Researcher: The target is an Hpt domain-containing protein from Pseudomonadota.

Target sequence: MIDLARLGELREEVGSDDLVEAVELFCNEVEETLARIRSEDAGVTIEDFHFLKGSALNIGLSDVGRLCQEAEHEVRDGSLGGLAIQEIEKAFSDSRMALVTELARLNVTGR

Starting binder sequence: HIEERAEEILDEIGEKLEPFGETGELILRLLEKLAEYFIRKAKKAKSEEEQEEIAERMEKLLKIIAKRMIEQLEQN

Structure prediction before any mutation:
Amino acid sequence: MIDLARLGELREEVGSDDLVEAVELFCNEVEETLARIRSEDAGVTIEDFHFLKGSALNIGLSDVGRLCQEAEHEVRDGSLGGLAIQEIEKAFSDSRMALVTELARLNVTGR
Amino acid sequence: HIEERAEEILDEIGEKLEPFGETGELILRLLEKLAEYFIRKAKKAKSEEEQEEIAERMEKLLKIIAKRMIEQLEQN
């Protein structure tokens, strides 16, 4: 699910052209962080989920943010499941596709 | 120059992010990349007025993102 109000607030601050670039930078950082976590050599930390949650919520990726918060709690409890990262990755992939659509809509209806 | 403005604001934000350790470092890295975007855009600007507008947008965006991410770190 995409938080359209959050995305719209960001657009008002930077303008339509810069919004697309900013969203791409957030997405690239999320992907890089997920890829590092997935590699097992780096491991996963609470700090990683803090960053992922904040990055996702800034660009309106509410489902990704929720899953990251849940994963953070699981790390604190020592109960992080082996599929948690895969769940986040899928939610991010699905949300990124929706985000591209919403960016196109904002540019068409922009003010 | 916009590079100096970016350095100043990133230093200020970096001080606020220091207590958050690795999370703060990840946030600062993201903000540095965003500043690089605005710096490249300013290099294409043809007037001081346009350069100033780009720098103002950069500073506003960096402050807003930093504020939002710090607020999330301070929540339990």

Modeller: All the structures and binding outcomes here come from computational prediction, not measurement.

Researcher: Would a mutant with F20N and R29H hurt the binder's grip on the target?

Modeller: No, predicted binding holds about steady. Binder position 20, in a loop, only brushes target E47 with either side chain. Position 29, in helix 2, grazes target E29 and, as histidine, E32 too. Both seem peripheral, and the starting design remains the current lead.

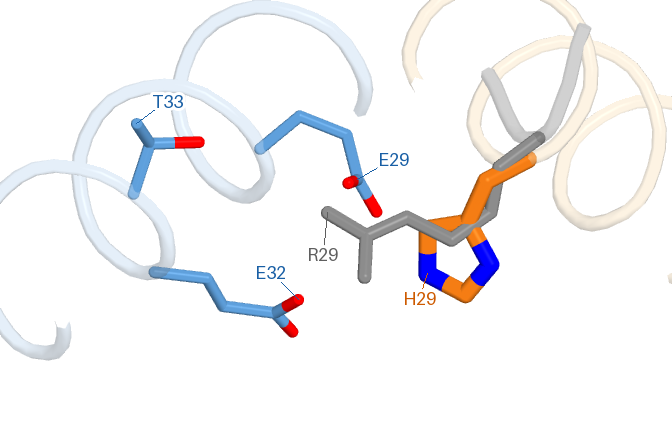
R29H near target E29, E32 and T33, with the old side chain gray, the new one orange and target residues blue. Here and below, any dashes link polar atoms that lie close in one sampled model; the text follows the consensus of the predictions, so the two can differ.

Researcher: Is the interaction likely to be reinforced by L34I?

Modeller: Yes, it is predicted to strengthen. In helix 2, the leucine rests against target A22 and L25, while isoleucine keeps only L25. Elsewhere, binder L61 gains contact with target E13 and binder K33 loses its salt bridge to target E32. These contacts don't readily explain the gain, but the mutant becomes the current lead.

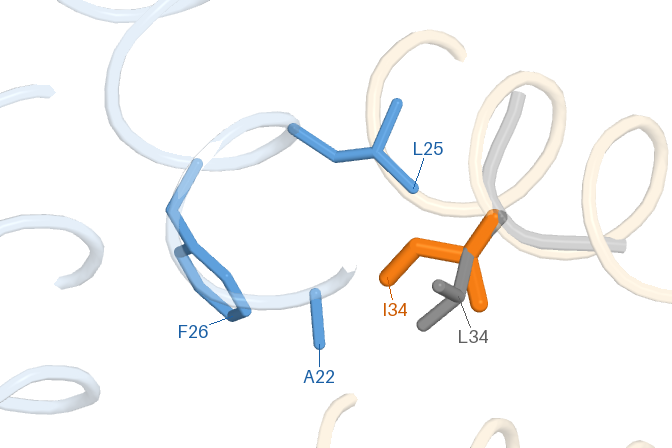
L34I beside target A22, L25 and F26.

Researcher: How does a mutant with Y37S, F38M, M69L and Q72L compare with the current lead in affinity?

Modeller: It falls far short in the prediction. Binder Y37 and F38 both lie against target D18, with the tyrosine also hydrogen bonding to it. Serine bonds to target E21 instead, and methionine hardly reaches either. In helix 3, L69 gives up target F51 and S55 for F26 and N58, while L72 adds contact around target L57. Losing the aromatic cover over D18 may be costly, though no swap is tested alone.

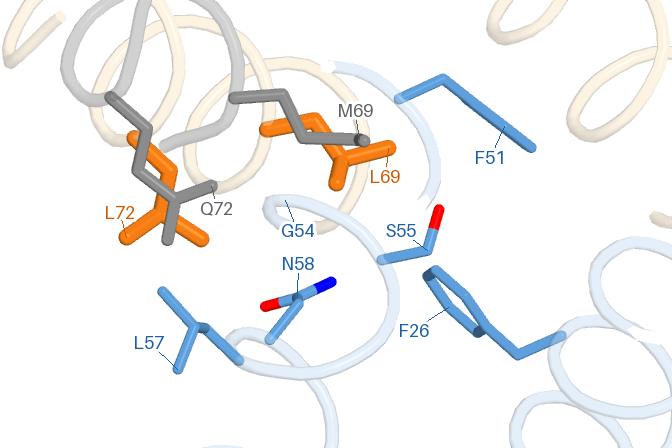
M69L and Q72L among target F26, F51, G54, S55, L57 and N58.

Researcher: Would E22N, I27P and K41V together loosen the binder's hold?

Modeller: Yes, modelled binding weakens. Binder N22 slips away from target E47, and valine at 41 loses the lysine's salt bridge to target D18. Binder P27 still touches target F51, but proline lacks the amide hydrogen a helix needs. A disturbed helix 2 could explain why nearby T23 loses its hydrogen bond to the backbone of target E47.

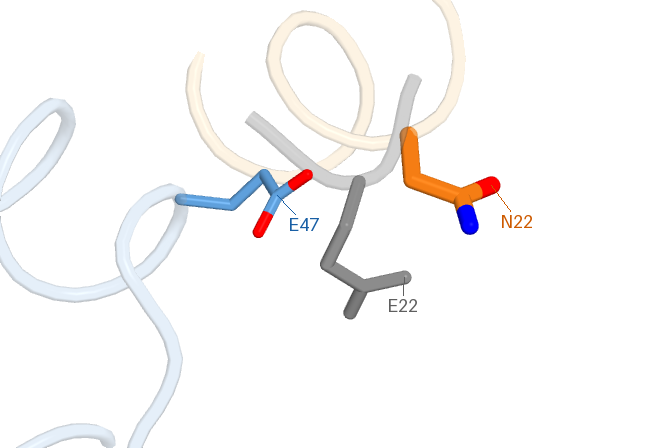
E22N next to target E47.

Researcher: Are L26Y and R57S likely to reinforce the interaction?

Modeller: No, they are expected to undermine it. Binder position 26 meets target F51 as either leucine or tyrosine, though the bulkier, more polar ring may fit less well. In helix 3, serine is too short to keep the arginine's packing against target V14, and binder L61 and I64 lose contact with target E13. Either swap could be responsible.

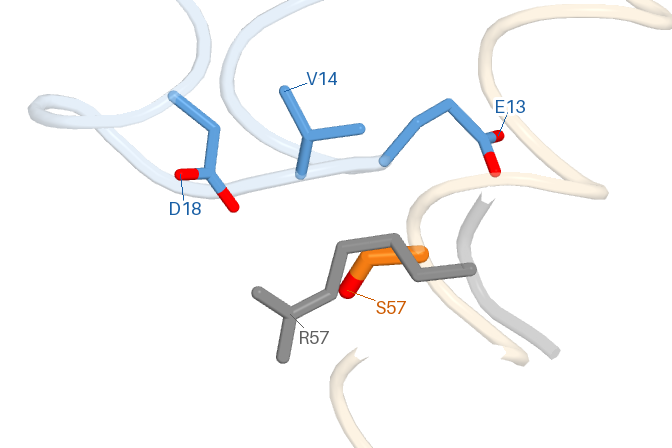
R57S near target E13, V14 and D18.

Researcher: Where does the mutant with L26M, I64K, M69F and Q72D stand against the current lead?

Modeller: It outperforms it in predicted affinity and takes over, with all four swaps kept. Binder M26 stays on target F51, and K64 stays on target E13, bringing positive charge to an acidic patch. Binder F69 covers target F51, G54 and S55 as methionine does, and its flat ring plausibly suits the surface left open by glycine. Binder Q72 only skims target L57, whereas D72 forms a salt bridge with target K53. The credit can't be divided among them.

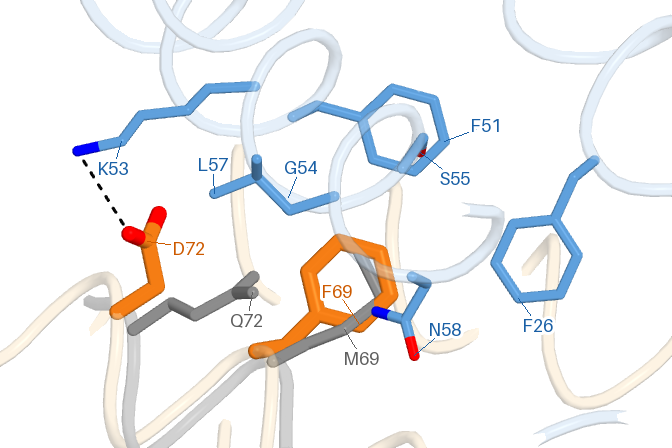
M69F and Q72D with target F26, F51, K53, G54, S55, L57 and N58.

Researcher: Would E22N with R57L hurt the grip?

Modeller: No, computed binding is about the same, so the current lead stays. This time binder N22 keeps its contact with target E47. Leucine at binder position 57 loses target G15 but still rests on V14, as arginine does and serine doesn't. That suggests reaching this nonpolar side chain matters, and that neither original charge is essential.

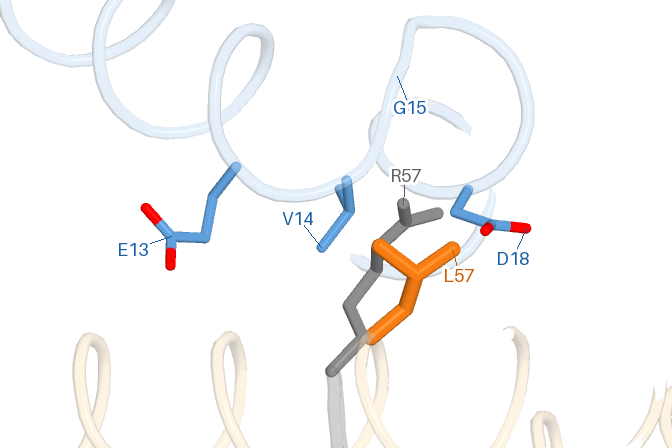
R57L near target E13, V14, G15 and D18.

Researcher: Is the interaction likely to gain from E22K, K33E, Y37I and I65L?

Modeller: No, the prediction has it weakened. Binder K22 gains a salt bridge to target D48 but also sits near the positive R36. K33E replaces salt bridges to target E29 and E32 with a negative charge beside E29, a likely source of repulsion. Binder I37 touches more of the target helix but cannot hydrogen bond to its D18, while L65 keeps target F26 and adds N58. The added packing apparently doesn't offset the losses.

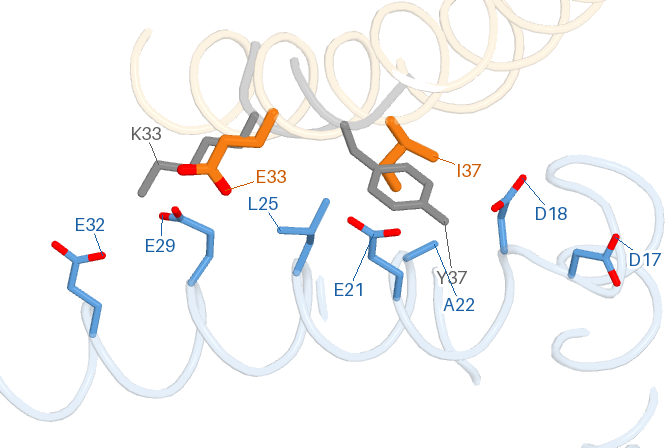
Y37I and K33E facing target D17, D18, E21, A22, L25, E29 and E32.

Researcher: How does F69S alone compare with the current lead?

Modeller: Its predicted affinity is lower. Serine makes a hydrogen bond to target N58 but gives up the ring's contact with target F51, G54 and S55. Binder D72 also stops packing against target K53. As a lone swap, this is good evidence that broad nonpolar coverage is worth more here than a small polar contact.

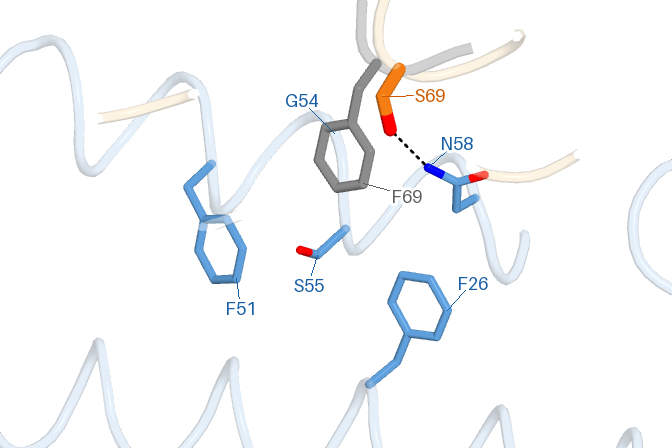
F69S among target F26, F51, G54, S55 and N58.

Researcher: Would Y37G, R68Q and F69P hurt binding?

Modeller: Yes, predicted binding is far weaker, and the mutant has no reliable modelled placement, so its contacts can't be read. The swaps remove binder Y37 from target D18 and E21, R68 from its salt bridge with target E9, and F69 from target F51. Glycine and proline also tend to destabilize helices, so the fold itself may suffer.

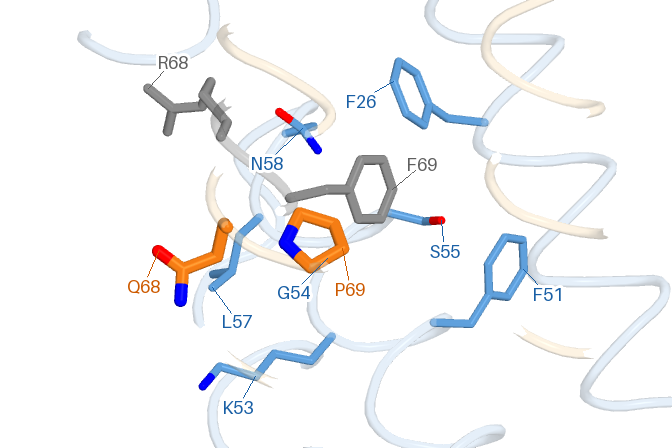
R68Q and F69P with target F26, F51, K53, G54, S55, L57 and N58.

Researcher: Is Y37L by itself likely to reinforce the interaction?

Modeller: No, it is predicted to undermine it. Leucine keeps contact with target E21 but loses both the packing and the hydrogen bond to D18. New salt bridges from binder R40 to target E21 and binder K64 to target E13 don't make up for it. Tyrosine's reach and hydroxyl seem suited to this acidic spot, which fits the weaker predictions for mutants carrying serine, isoleucine or glycine there.

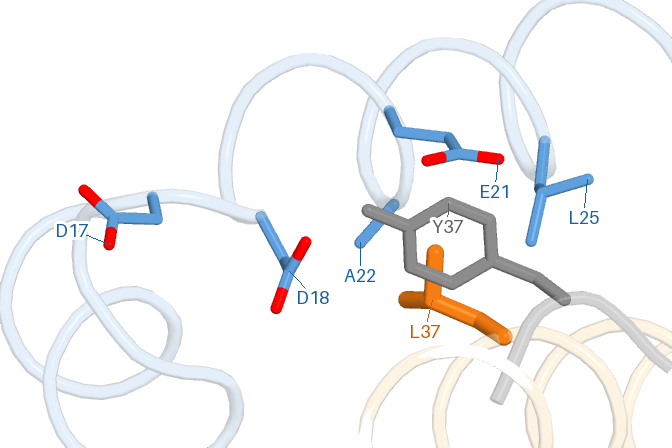
Y37L beside target D17, D18, E21, A22 and L25.

Researcher: How does the mutant with R57K and R68F measure up in affinity?

Modeller: It is predicted to beat the current lead, and replaces it. Binder K57 keeps the arginine's contact with target V14, adding a hydrogen bond to that residue's backbone and a salt bridge to target D18. Binder R68 pairs with target E9 but sits near the like-charged R6. Phenylalanine gives up both charge interactions, keeps touching target R6 and N58, and reaches L57. Binder K64 now packs on target E9 and L10 and pairs with E13. Both swaps plausibly help.

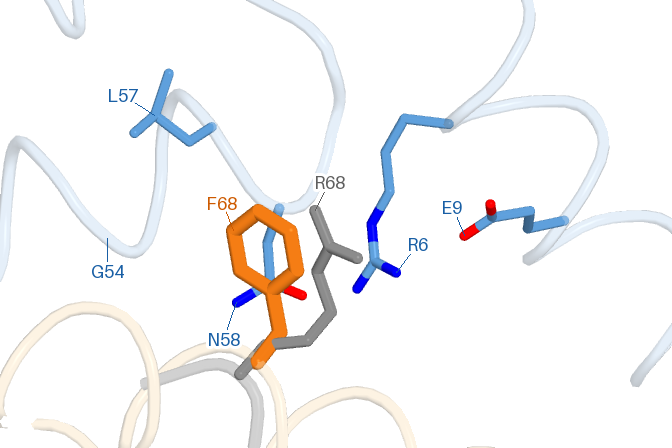
R68F among target R6, E9, G54, L57 and N58.

Researcher: Would E22I, L30V, K41R and F68R weaken the grip?

Modeller: Yes, the computed grip is weaker. Binder I22 still touches target E47, and R41 keeps the salt bridge to target D18. The shorter valine at 30, however, holds target F26 and E29 while losing L25 and F51. Binder R68 touches the same residues as phenylalanine without recovering its salt bridge to target E9. Positions 30 and 68 are the likelier causes.

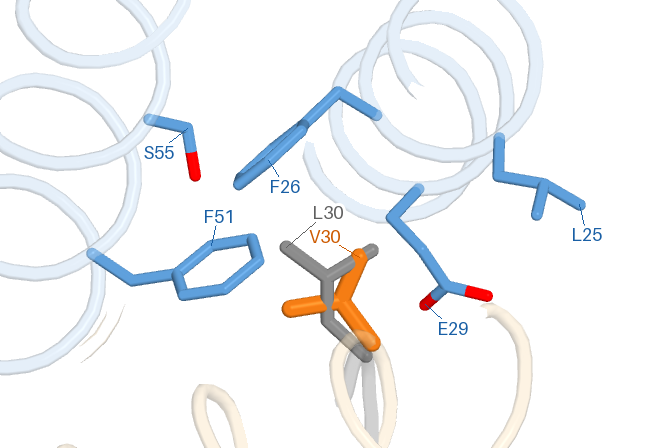
L30V with target L25, F26, E29, F51 and S55.

Researcher: Is the interaction likely to be strengthened by M26Q, I27R and K41R?

Modeller: No, it is expected to be much weaker. Binder Q26 and R27 still touch target F51 and add hydrogen bonds to target T33 and the H50 backbone, respectively. But they put polar groups around a ring that probably prefers nonpolar neighbours, and binder T23 loses its hold on target H50 and the E47 backbone. K41R again preserves the pairing with target D18, so it looks less suspect.

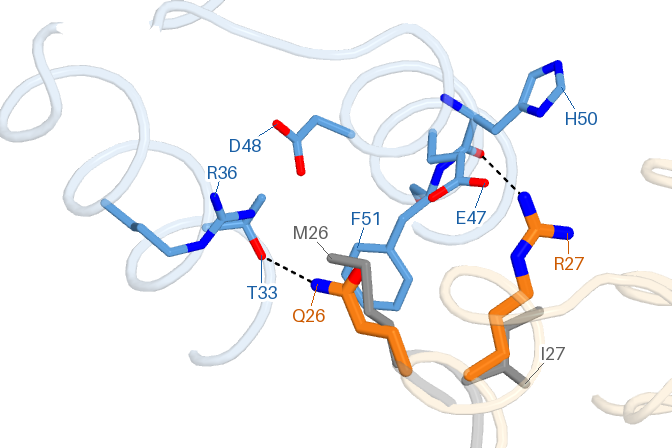
M26Q and I27R near target T33, R36, E47, D48, H50 and F51.

Researcher: How does a mutant with T23F, L30Y and K64E compare with the current lead?

Modeller: Its modelled affinity is far lower. Binder F23 lies against target E47, H50 and F51 but lacks threonine's hydroxyl for bonding to the E47 backbone. Binder Y30 bonds to the backbone of target A22 yet loses F51, as valine does. Binder E64 trades the salt bridge to target E13 for one to R6, and sits beside the like-charged E9. Any of these could contribute.

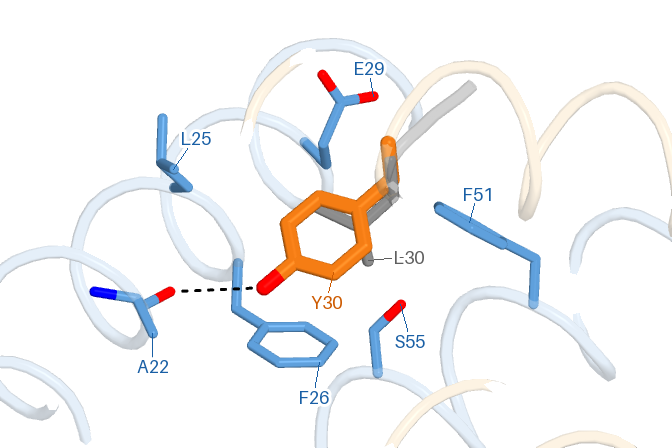
L30Y among target A22, L25, F26, E29, F51 and S55.

Researcher: Would K46R, K60R and N76S hurt the binder's hold?

Modeller: No, they are predicted to improve it, and this mutant becomes the current lead. Binder K60 hardly reaches target E13, whereas the longer arginine lies against it, forms a salt bridge and hydrogen bonds to its backbone. Loop position 46 has no lasting target contact either way, and terminal S76 only brushes target H50 and K53. K60R is the likeliest contributor, though it isn't isolated.

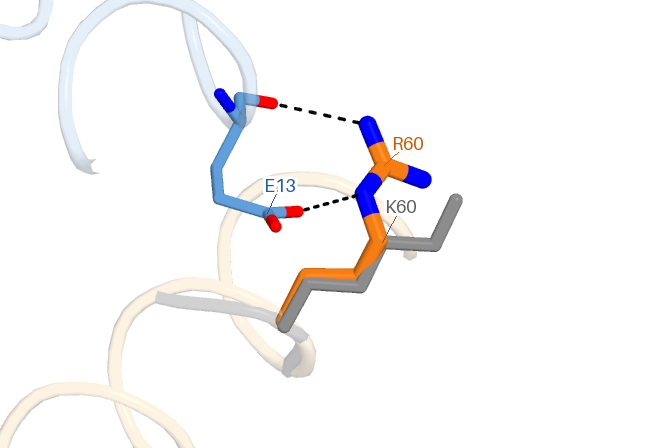
K60R next to target E13.

Researcher: Are L30M, K33I, L61V and F69H likely to reinforce the interaction?

Modeller: No, the prediction is much weaker binding. Binder M30 loses target L25, and I33 cannot keep the salt bridges to target E29 and E32. Binder V61 still meets target V14, but neighbouring R60 loses its hold on target E13. The more polar H69 hydrogen bonds to target S55 while losing F26, F51 and N58. As with serine, a hydrogen bond seems a poor exchange for that packing.

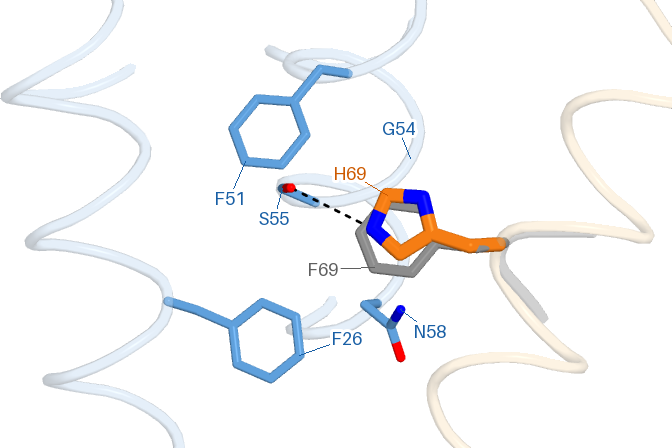
F69H with target F26, F51, G54, S55 and N58.

Researcher: Where do R5K, A45Q, E49K and Q75N leave the affinity, relative to the current lead?

Modeller: The predictions match closely, so these swaps aren't kept. The positions lie in binder helix 1, a loop and helix 3, and none has sustained contact with the target before or after. Binder S76 gains a hydrogen bond to target K53, with no evident benefit.

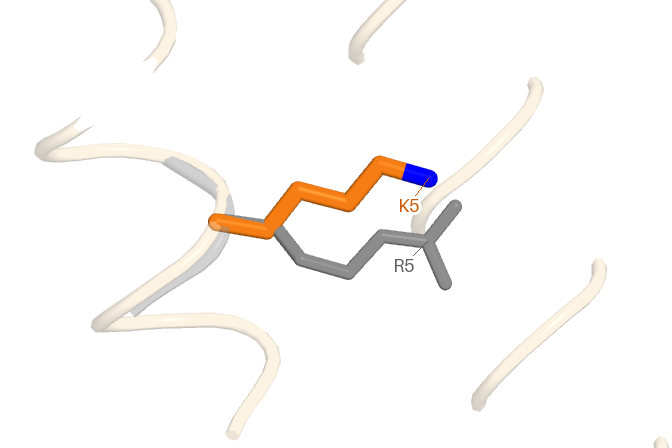
R5K, with no target residue near enough to be drawn.

Researcher: Which design is best overall?

Modeller: The current lead, which carries L26M, L34I, K46R, R57K, K60R, I64K, R68F, M69F, Q72D and N76S. It is predicted to bind far better than the starting design, with a confidently modelled interface.

Final binder sequence: HIEERAEEILDEIGEKLEPFGETGEMILRLLEKIAEYFIRKAKKARSEEEQEEIAEKMERLLKKIAKFFIEDLEQS

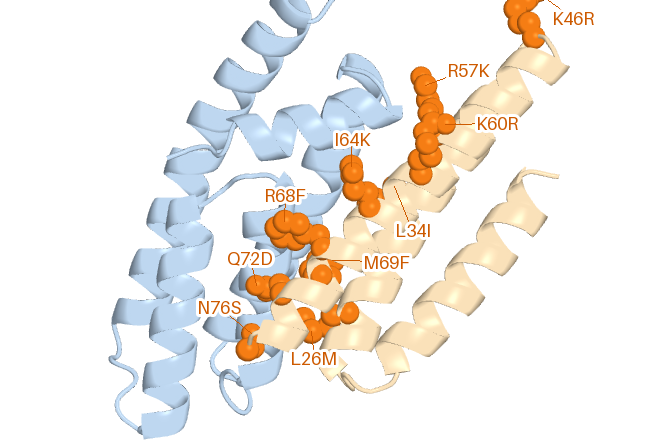
The whole final complex, with the target pale blue, the binder pale orange and side chains that differ from the start as orange spheres.

Researcher: What does this target want from a binder?

Modeller: The predictions favor a nonpolar centre, supplied by binder helices 2 and 3, over target L25, F26, F51 and G54. That means methionine or leucine at 26, isoleucine at 27 and 34, leucine at 30 and phenylalanine at 69, with F68 extending the cover to target L57.

Around it, they favor positive side chains facing the target's acidic residues: binder K33 at E29 and E32, K41 and K57 at D18, and R60 and K64 at E13. The charges reverse at target K53, which pairs with binder D72. They also favor hydrogen bonds from binder Y37 to target D18 and from binder T23 to the target's E47 backbone.

They disfavor polar swaps around target F51, smaller replacements for binder Y37 or F69, negative charge at binder 33 or 64, and proline or glycine within the contacting helices. The evidence is firmest for positions 34, 37 and 69, where single swaps change the prediction. The rest is inferred from swaps made in combination.